Shaping a minibinder against a phage gp6-like head-tail connector protein

The starting design is a 63-residue minibinder that lays a strand and a helix against its target, a phage gp6-like head-tail connector protein from Pseudomonadota.

Starting design: GEKMYKITFYIPKVDKTKTAIASESALEEAKDMSADIYMDYTGIKIFEEAKKKLKLKVEELEQ

Target: MALIDRVKERTGSSLSDTELQAMIDAIIAEIDARFGPTGETTILLGESPDLPRYRHMLRLTRPMDESKPVTIVEIDPGWSGTSTSETVLAADDYRLMHGGRTLQRLWDGTNGHRYWASLVRITYTPIGALAMRDEAVIRLMAIDVGNPGALKSEHAGDYSWTAASGQELSQAREDVFTWLGGVLGAGTMTMA

Here is the predicted structure of the unmutated complex.
Amino acid sequence: MALIDRVKERTGSSLSDTELQAMIDAIIAEIDARFGPTGETTILLGESPDLPRYRHMLRLTRPMDESKPVTIVEIDPGWSGTSTSETVLAADDYRLMHGGRTLQRLWDGTNGHRYWASLVRITYTPIGALAMRDEAVIRLMAIDVGNPGALKSEHAGDYSWTAASGQELSQAREDVFTWLGGVLGAGTMTMA
Amino acid sequence: GEKMYKITFYIPKVDKTKTAIASESALEEAKDMSADIYMDYTGIKIFEEAKKKLKLKVEELEQ
């Protein structure tokens, strides 16, 4: 069943398919802006520019789908000073940890080093959780379709009520994003 | 909301106290990253050795 058909069932909307699809596409773009798009991606992970650091753990920006292939490249691990020196790691050179969020460098593998190079390029597939992303779209559509003209009355007194109503709608939408973030492993960490 | 935690540890060699704030779902990541920092400052080469020596104080934060 296509996502738009599921939206129609869950919202009961009389909007045209063209209008519903445009709203769905906008919501998908909003989800992608917050959590990143689905599918394979390539990232370049560097160390802090302040001081050289010997890293044994490398934290990905999003948790990896462990069922999908990964390619990890250390850039100039031998410190030659050339931008083209690269080492493609073997599977025995690292270990996935924390549900695919972090990579531990293994020293006894094919490319035996105790710590990560200062610059690492990783091609991987983040956790997609596609069914849960679709559910988030449906929930956000139910909110947005159910409140299409809520801001019509933006007069001085109505402005105060409309601002409260806008805050309630914004919070309902944020609750969906918070729920989806938990599903996608968007836990937060700040080191000092 | 998700529970939040504060992790604190001391590195005697450089007389530094390090802290981390982590949500519950990132707590184990934060503990292991703290061990990684500890290795960097102390020169310990084996992660499991560093984890054994590191004394983490973990506190649940109130809302």
């Amino acid at each position: 069943m296509a996502l738009i058909d599921r939206v129609k069932e869950r919202t009961g909307s009389s909007l045209s398919d063209t209008e519903l699809q445009a709203m769905i596409d906008a919501i998908i773009a909003e989800i992608d802006a917050r959590f990143g798009p689905t599918g394979e991606t390539t990232i370049l992970l560097g160390e802090s520019p302040d001081l050289p650091r010997y890293r044994h753990m490398l934290r990905l920006t999003r948790p990896m789908d462990e069922s999908k292939p990964v390619t990890i490249v250390e850039i100039d691990p031998g410190w030659s000073g050339t931008s083209t020196s690269e080492t493609v790691l073997a599977a025995d050179d690292y270990r996935l940890m924390h549900g695919g969020r972090t990579l531990q460098r293994l020293w006894d593998g094919t490319n035996g080093h105790r710590y990560w190079a200062s610059l690492v390029r990783i091609t991987y597939t983040p956790i997609g959780a596609l069914a849960m992303r679709d559910e988030a779209v449906i929930r956000l559509m139910a909110i947005d379709v159910g409140n299409p003209g809520a801001l019509k009355s933006e007069h001085a007194g109505d402005y105060s009520w409309t601002a409260a109503s806008g805050q309630e709608l914004s919070q309902a939408r944020e609750d969906v994003f918070t729920w989806l973030g938990g599903v996608l492993g968007a836990g937060t960490m700040t080191m000092a | 909301g998700e529970k939040m935690y504060k992790i604190t540890f001391y590195i005697p060699k450089v007389d530094k106290t390090k802290t981390a704030i982590a949500s519950e779902s990132a707590l184990e990541e934060a503990k292991d990253m703290s061990a990684d920092i500890y290795m960097d400052y102390t020169g310990i080469k084996i992660f499991e050795e560093a984890k054994k020596k590191l004394k983490l104080k973990v506190e649940e934060l109130e809302q």

The binder's second strand pairs, backbone to backbone, with target residues Thr188, Thr190 and Ala192. From its first helix, Met33 rests on target Met57 and Met189, while Glu29 and Asp40 form salt bridges with target Arg59 and Arg53, respectively.

All structures and binding changes here come from a model's assessment of each interface, not from measurement. Every swap is made in the binder, on the best design so far, called the template.

Mutant 1. What happens with asparagine in place of Asp40 and serine in place of Phe47? Prediction: The pair is computed to be unfavorable. The mutant cannot be placed reliably on the target. Asparagine lacks the charge that pairs Asp40 with target Arg53, and serine lacks the ring that Phe47 sets against target Met57. Either loss could be responsible.

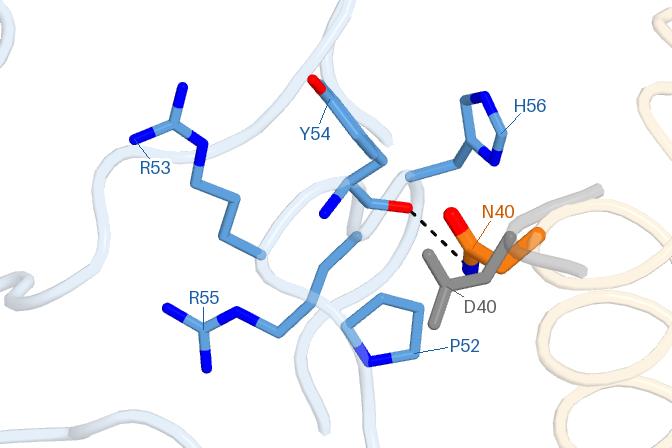
Asparagine in place of Asp40 near target Arg53 and His56, with the old side chain gray, the new one orange and target residues blue. The close-ups each come from a single predicted structure, whose polar contacts are dashed; the text goes by what most predictions agree on, which may be fewer bonds.

Mutant 2. How about histidine in place of Ala20, with glutamate in place of Asp36? Prediction: This combination is computed to be unfavorable, and its pose is uncertain. In the template, Ala20 touches target Met191, and Asp36 hydrogen-bonds to target His56 and Met57. Both replacements are larger, so crowding at either site is plausible.

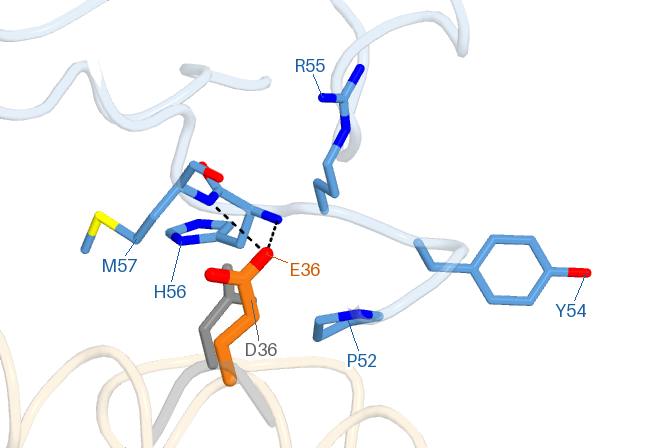
Glutamate in place of Asp36, beside target Arg55, His56 and Met57.

Mutant 3. What does tryptophan in place of Met33 do? Prediction: The computed effect is neutral. The ring keeps methionine's partners and also reaches target Leu51, Leu58, Arg59 and Met191. Elsewhere, binder Phe47 picks up target Met97, while binder Asp36 loses its hydrogen bond to the target's Met57 backbone. Gains and losses may cancel, and the swap is not kept.

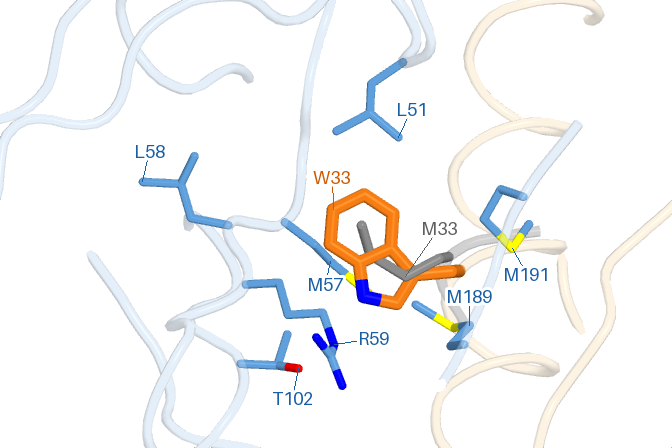
Tryptophan in place of Met33, among target Leu51, Met57, Arg59, Met189 and Met191.

Mutant 4. On the pairing strand, what follows from methionine in place of Ala22? Prediction: The swap is computed to be unfavorable. Alanine only grazes target Thr188 and Met189, and the mutant has no dependable pose. A long side chain may not fit beside the paired strands.

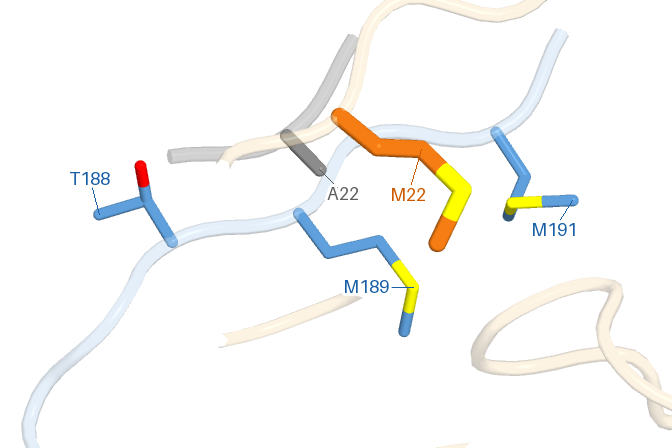
Methionine in place of Ala22, overlaid on the template's pose near target Thr188 and Met189.

Mutant 5. And methionine in place of Ala26, on the first helix? Prediction: Computed binding is essentially unchanged, so the template stays. Methionine keeps alanine's contact with target Gly187 and adds Thr188. Perhaps offsetting this, binder Lys18 loses its hydrogen bond to target Ala192, and binder Glu29 no longer leans on target Arg101.

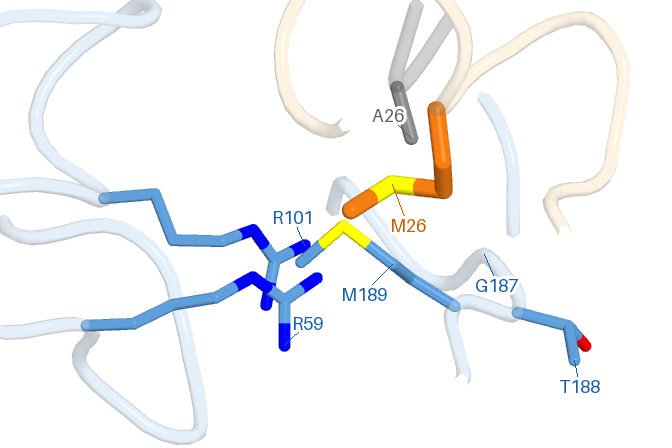
Methionine in place of Ala26, near target Arg101, Gly187 and Thr188.

Mutant 6. How does valine in place of Thr19 fare? Prediction: It is computed to be neutral and is not adopted. Both residues make the same backbone hydrogen bond with target Ala192. Valine is branched like threonine and suits a strand, which probably preserves the pairing.

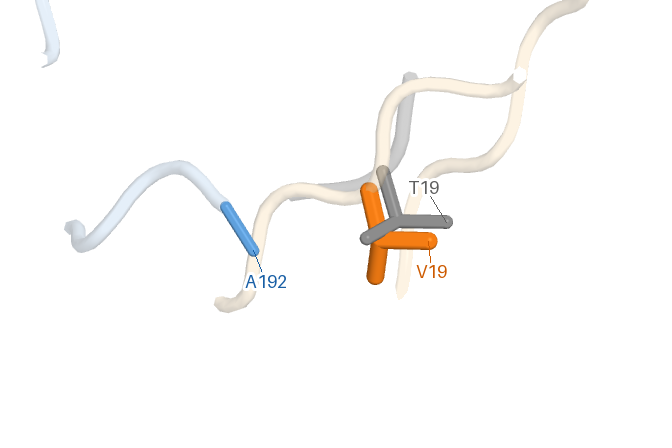
Valine in place of Thr19, opposite target Ala192.

Mutant 7. What comes of tryptophan in place of Met33 together with leucine in place of Lys45? Prediction: The pair is computed to be strongly favorable and becomes the template. The binder shifts, seating Trp33 against target Leu51, Arg59, Met189 and Met191. Loop residue 45 leaves target Arg114 to rest on His56, and its backbone hydrogen-bonds to target Gln104. Binder Lys18 gains a hydrogen bond to target Asp50, while binder Asp32 loses one to target His98. Since tryptophan alone is neutral, leucine evidently matters, perhaps by removing a positive charge beside an arginine. Whether it needs the tryptophan is untested.

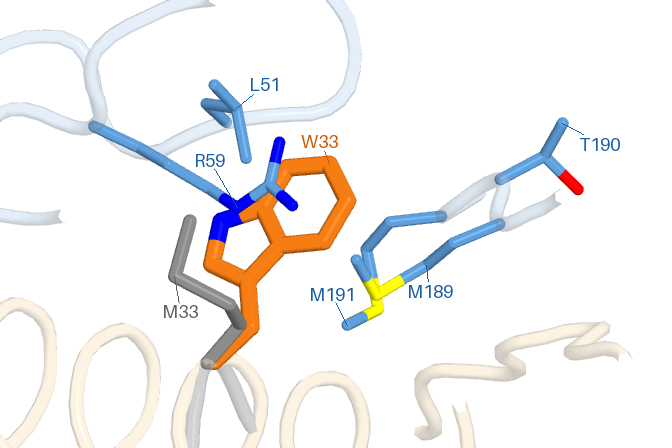
Tryptophan in place of Met33 near target Leu51, Arg59, Met189 and Met191, with the earlier binder overlaid on the mutant's pose.

Mutant 8. What is the effect of aspartate in place of Glu29? Prediction: Shortening this side chain is computed to be favorable, and the swap joins the template. Both acids form salt bridges with target Arg59 and Arg101 and touch Met189, though aspartate no longer lies against Arg101. Binder Asp36 gains a hydrogen bond to target Thr102, suggesting that the shorter acid lets the helix settle better.

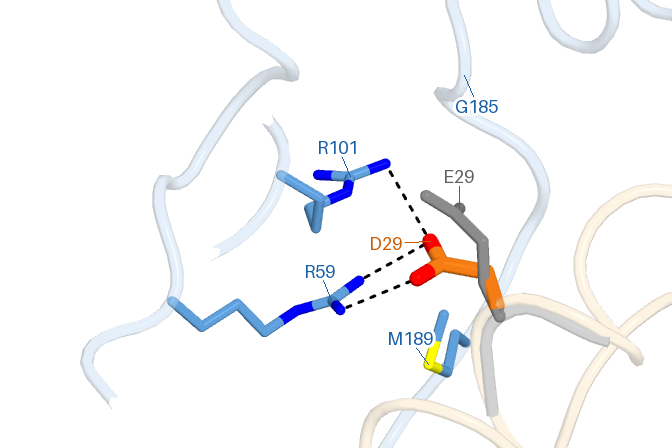
Aspartate in place of Glu29, beside target Arg59, Arg101 and Met189.

Mutant 9. What if we put isoleucine in place of Ala26 and asparagine in place of Asp40? Prediction: Together they are computed to be strongly unfavorable. In the current template, Asp40 hydrogen-bonds to the target's His56 side chain and the backbone of His56 and Met57. Asparagine trades these for the backbone of target Tyr54. Isoleucine adds contact with target Arg101 and Thr188, while binder Asp29 loses its salt bridge to target Arg59. Either disturbance could explain the result.

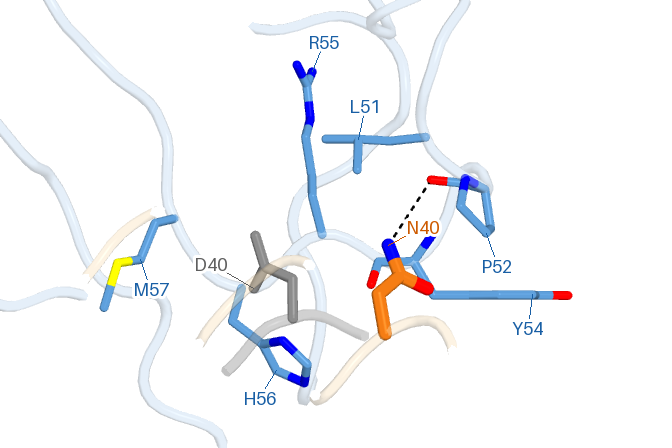
Asparagine in place of Asp40, near target Pro52, Tyr54, His56 and Met57.

Mutant 10. Back in the loop, how does phenylalanine in place of Leu45 compare? Prediction: The two are computed to be about equal, and leucine stays. The ring lies against target Gln104 and Leu106 instead of His56, and the backbone hydrogen bond to Gln104 survives. This site seems to accept different hydrophobic shapes.

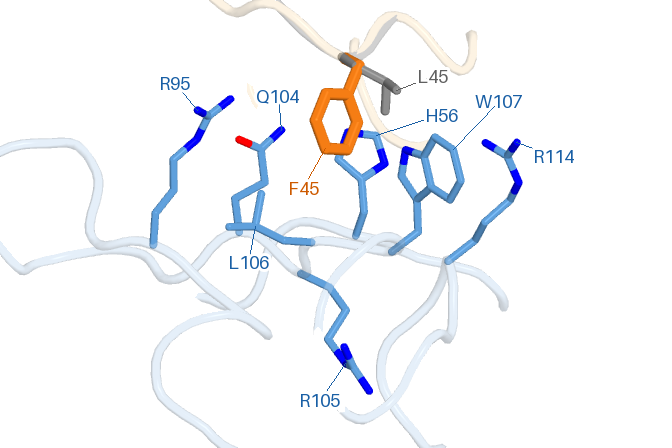
Phenylalanine in place of Leu45, among target His56, Gln104 and Leu106.

Mutant 11. What about glutamate in place of Tyr41, on the first helix? Prediction: This is computed to be highly unfavorable. Tyrosine lies against target Pro52, whereas the mutant finds no trustworthy placement. Aromatic rings pack well on proline, and a carboxylate is probably a poor substitute.

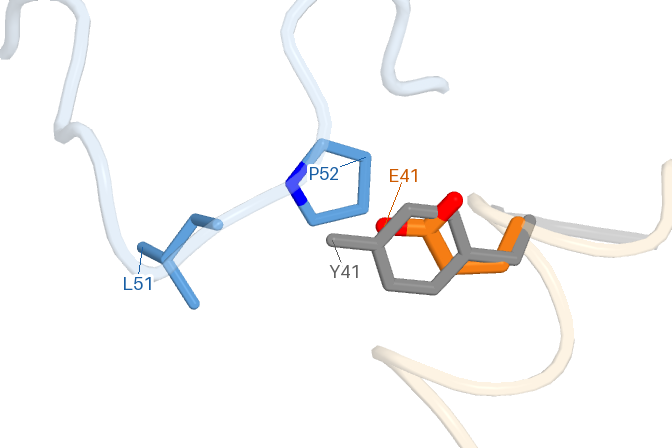
Glutamate in place of Tyr41, overlaid on the template's pose beside target Leu51 and Pro52.

Mutant 12. On the first strand, what does lysine in place of Met4 bring? Prediction: The change is computed to be unfavorable by a wide margin. Methionine merely brushes target Thr188, lysine makes no lasting target contact, and binder Ser23 loses its packing against Thr188. These small differences do not explain so large an effect.

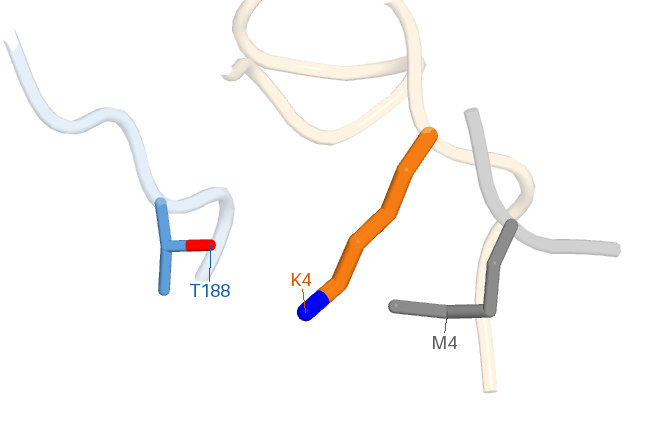
Lysine in place of Met4, near target Thr188.

Mutant 13. How does the interface respond to tyrosine in place of Trp33? Prediction: Tyrosine is computed to be strongly unfavorable. It retains tryptophan's contacts with target Arg59, Met189 and Met191, adds others, and hydrogen-bonds to target Thr102 and the backbone of Leu58 and Arg59. The contacts alone do not account for the outcome, though tryptophan's broader ring may fill the site better.

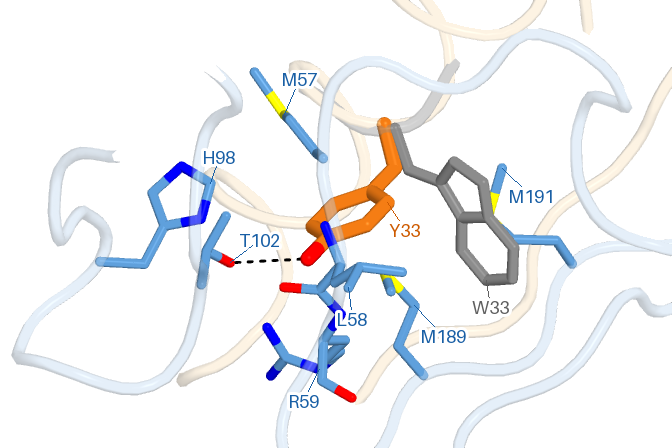
Tyrosine in place of Trp33 near target Leu58, Arg59, Thr102 and Met189, with the template overlaid on the mutant's pose.

Mutant 14. In the second helix, what happens with isoleucine in place of Phe47? Prediction: A large unfavorable change is computed. Phenylalanine sits against target Met97 and His98, and the mutant's position is unresolved. Isoleucine is hydrophobic too, so the ring's reach or flat shape may be what counts.

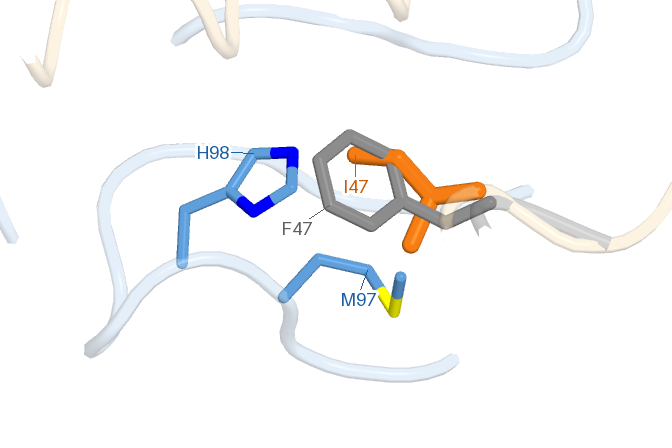
Isoleucine in place of Phe47, overlaid on the template's pose beside target Met97 and His98.

Mutant 15. What does aspartate in place of Tyr41 give? Prediction: It is computed to be highly unfavorable. As with glutamate, no reliable pose emerges. Both results suggest that target Pro52 prefers a ring to an acid of either length.

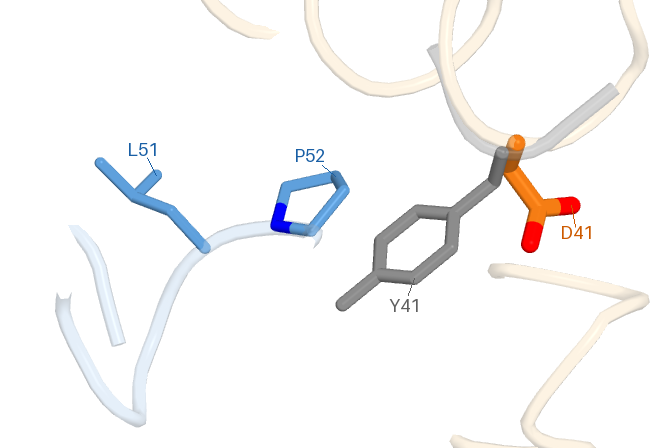
Aspartate in place of Tyr41, overlaid on the template's pose beside target Leu51 and Pro52.

The best design is mutant 8, carrying aspartate in place of Glu29, tryptophan in place of Met33 and leucine in place of Lys45. Its interface is modelled with confidence, and its predicted binding is far better than the starting design's.

Final design: GEKMYKITFYIPKVDKTKTAIASESALEDAKDWSADIYMDYTGILIFEEAKKKLKLKVEELEQ

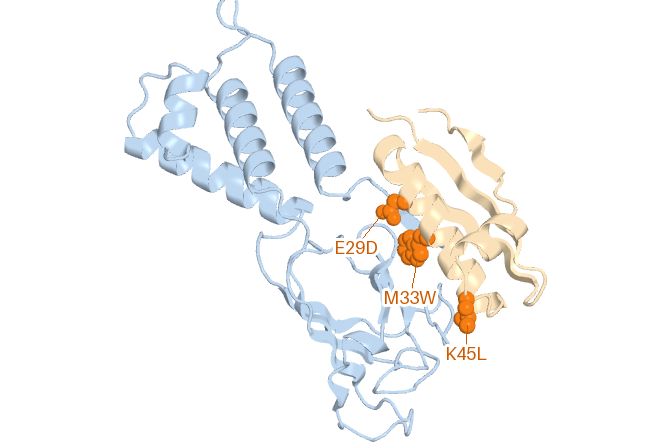
The whole final complex, with the target pale blue, the binder pale orange and side chains that differ from the start as orange spheres.

What, then, does this target want? The predictions favor a binder strand that pairs with target Thr188 to Ala192 through the backbone of positions 19, 21 and 23. Alongside it, they favor a helix with a short acid at 29 for target Arg59 and Arg101, tryptophan at 33 for target Met189 and Met191, and tyrosine at 41 for target Pro52. Binder Asp36 supplies hydrogen bonds to target His98 and Thr102, as binder Asp40 does to target His56 and Met57. Beyond that helix, they favor leucine or phenylalanine at 45, in company with Trp33, and phenylalanine at 47 against target Met97 and His98.

The predictions argue against acids at binder position 41, tyrosine at 33, isoleucine at 47, methionine at 22 and lysine at 4. They also discourage choosing a side chain simply because it touches more of the target.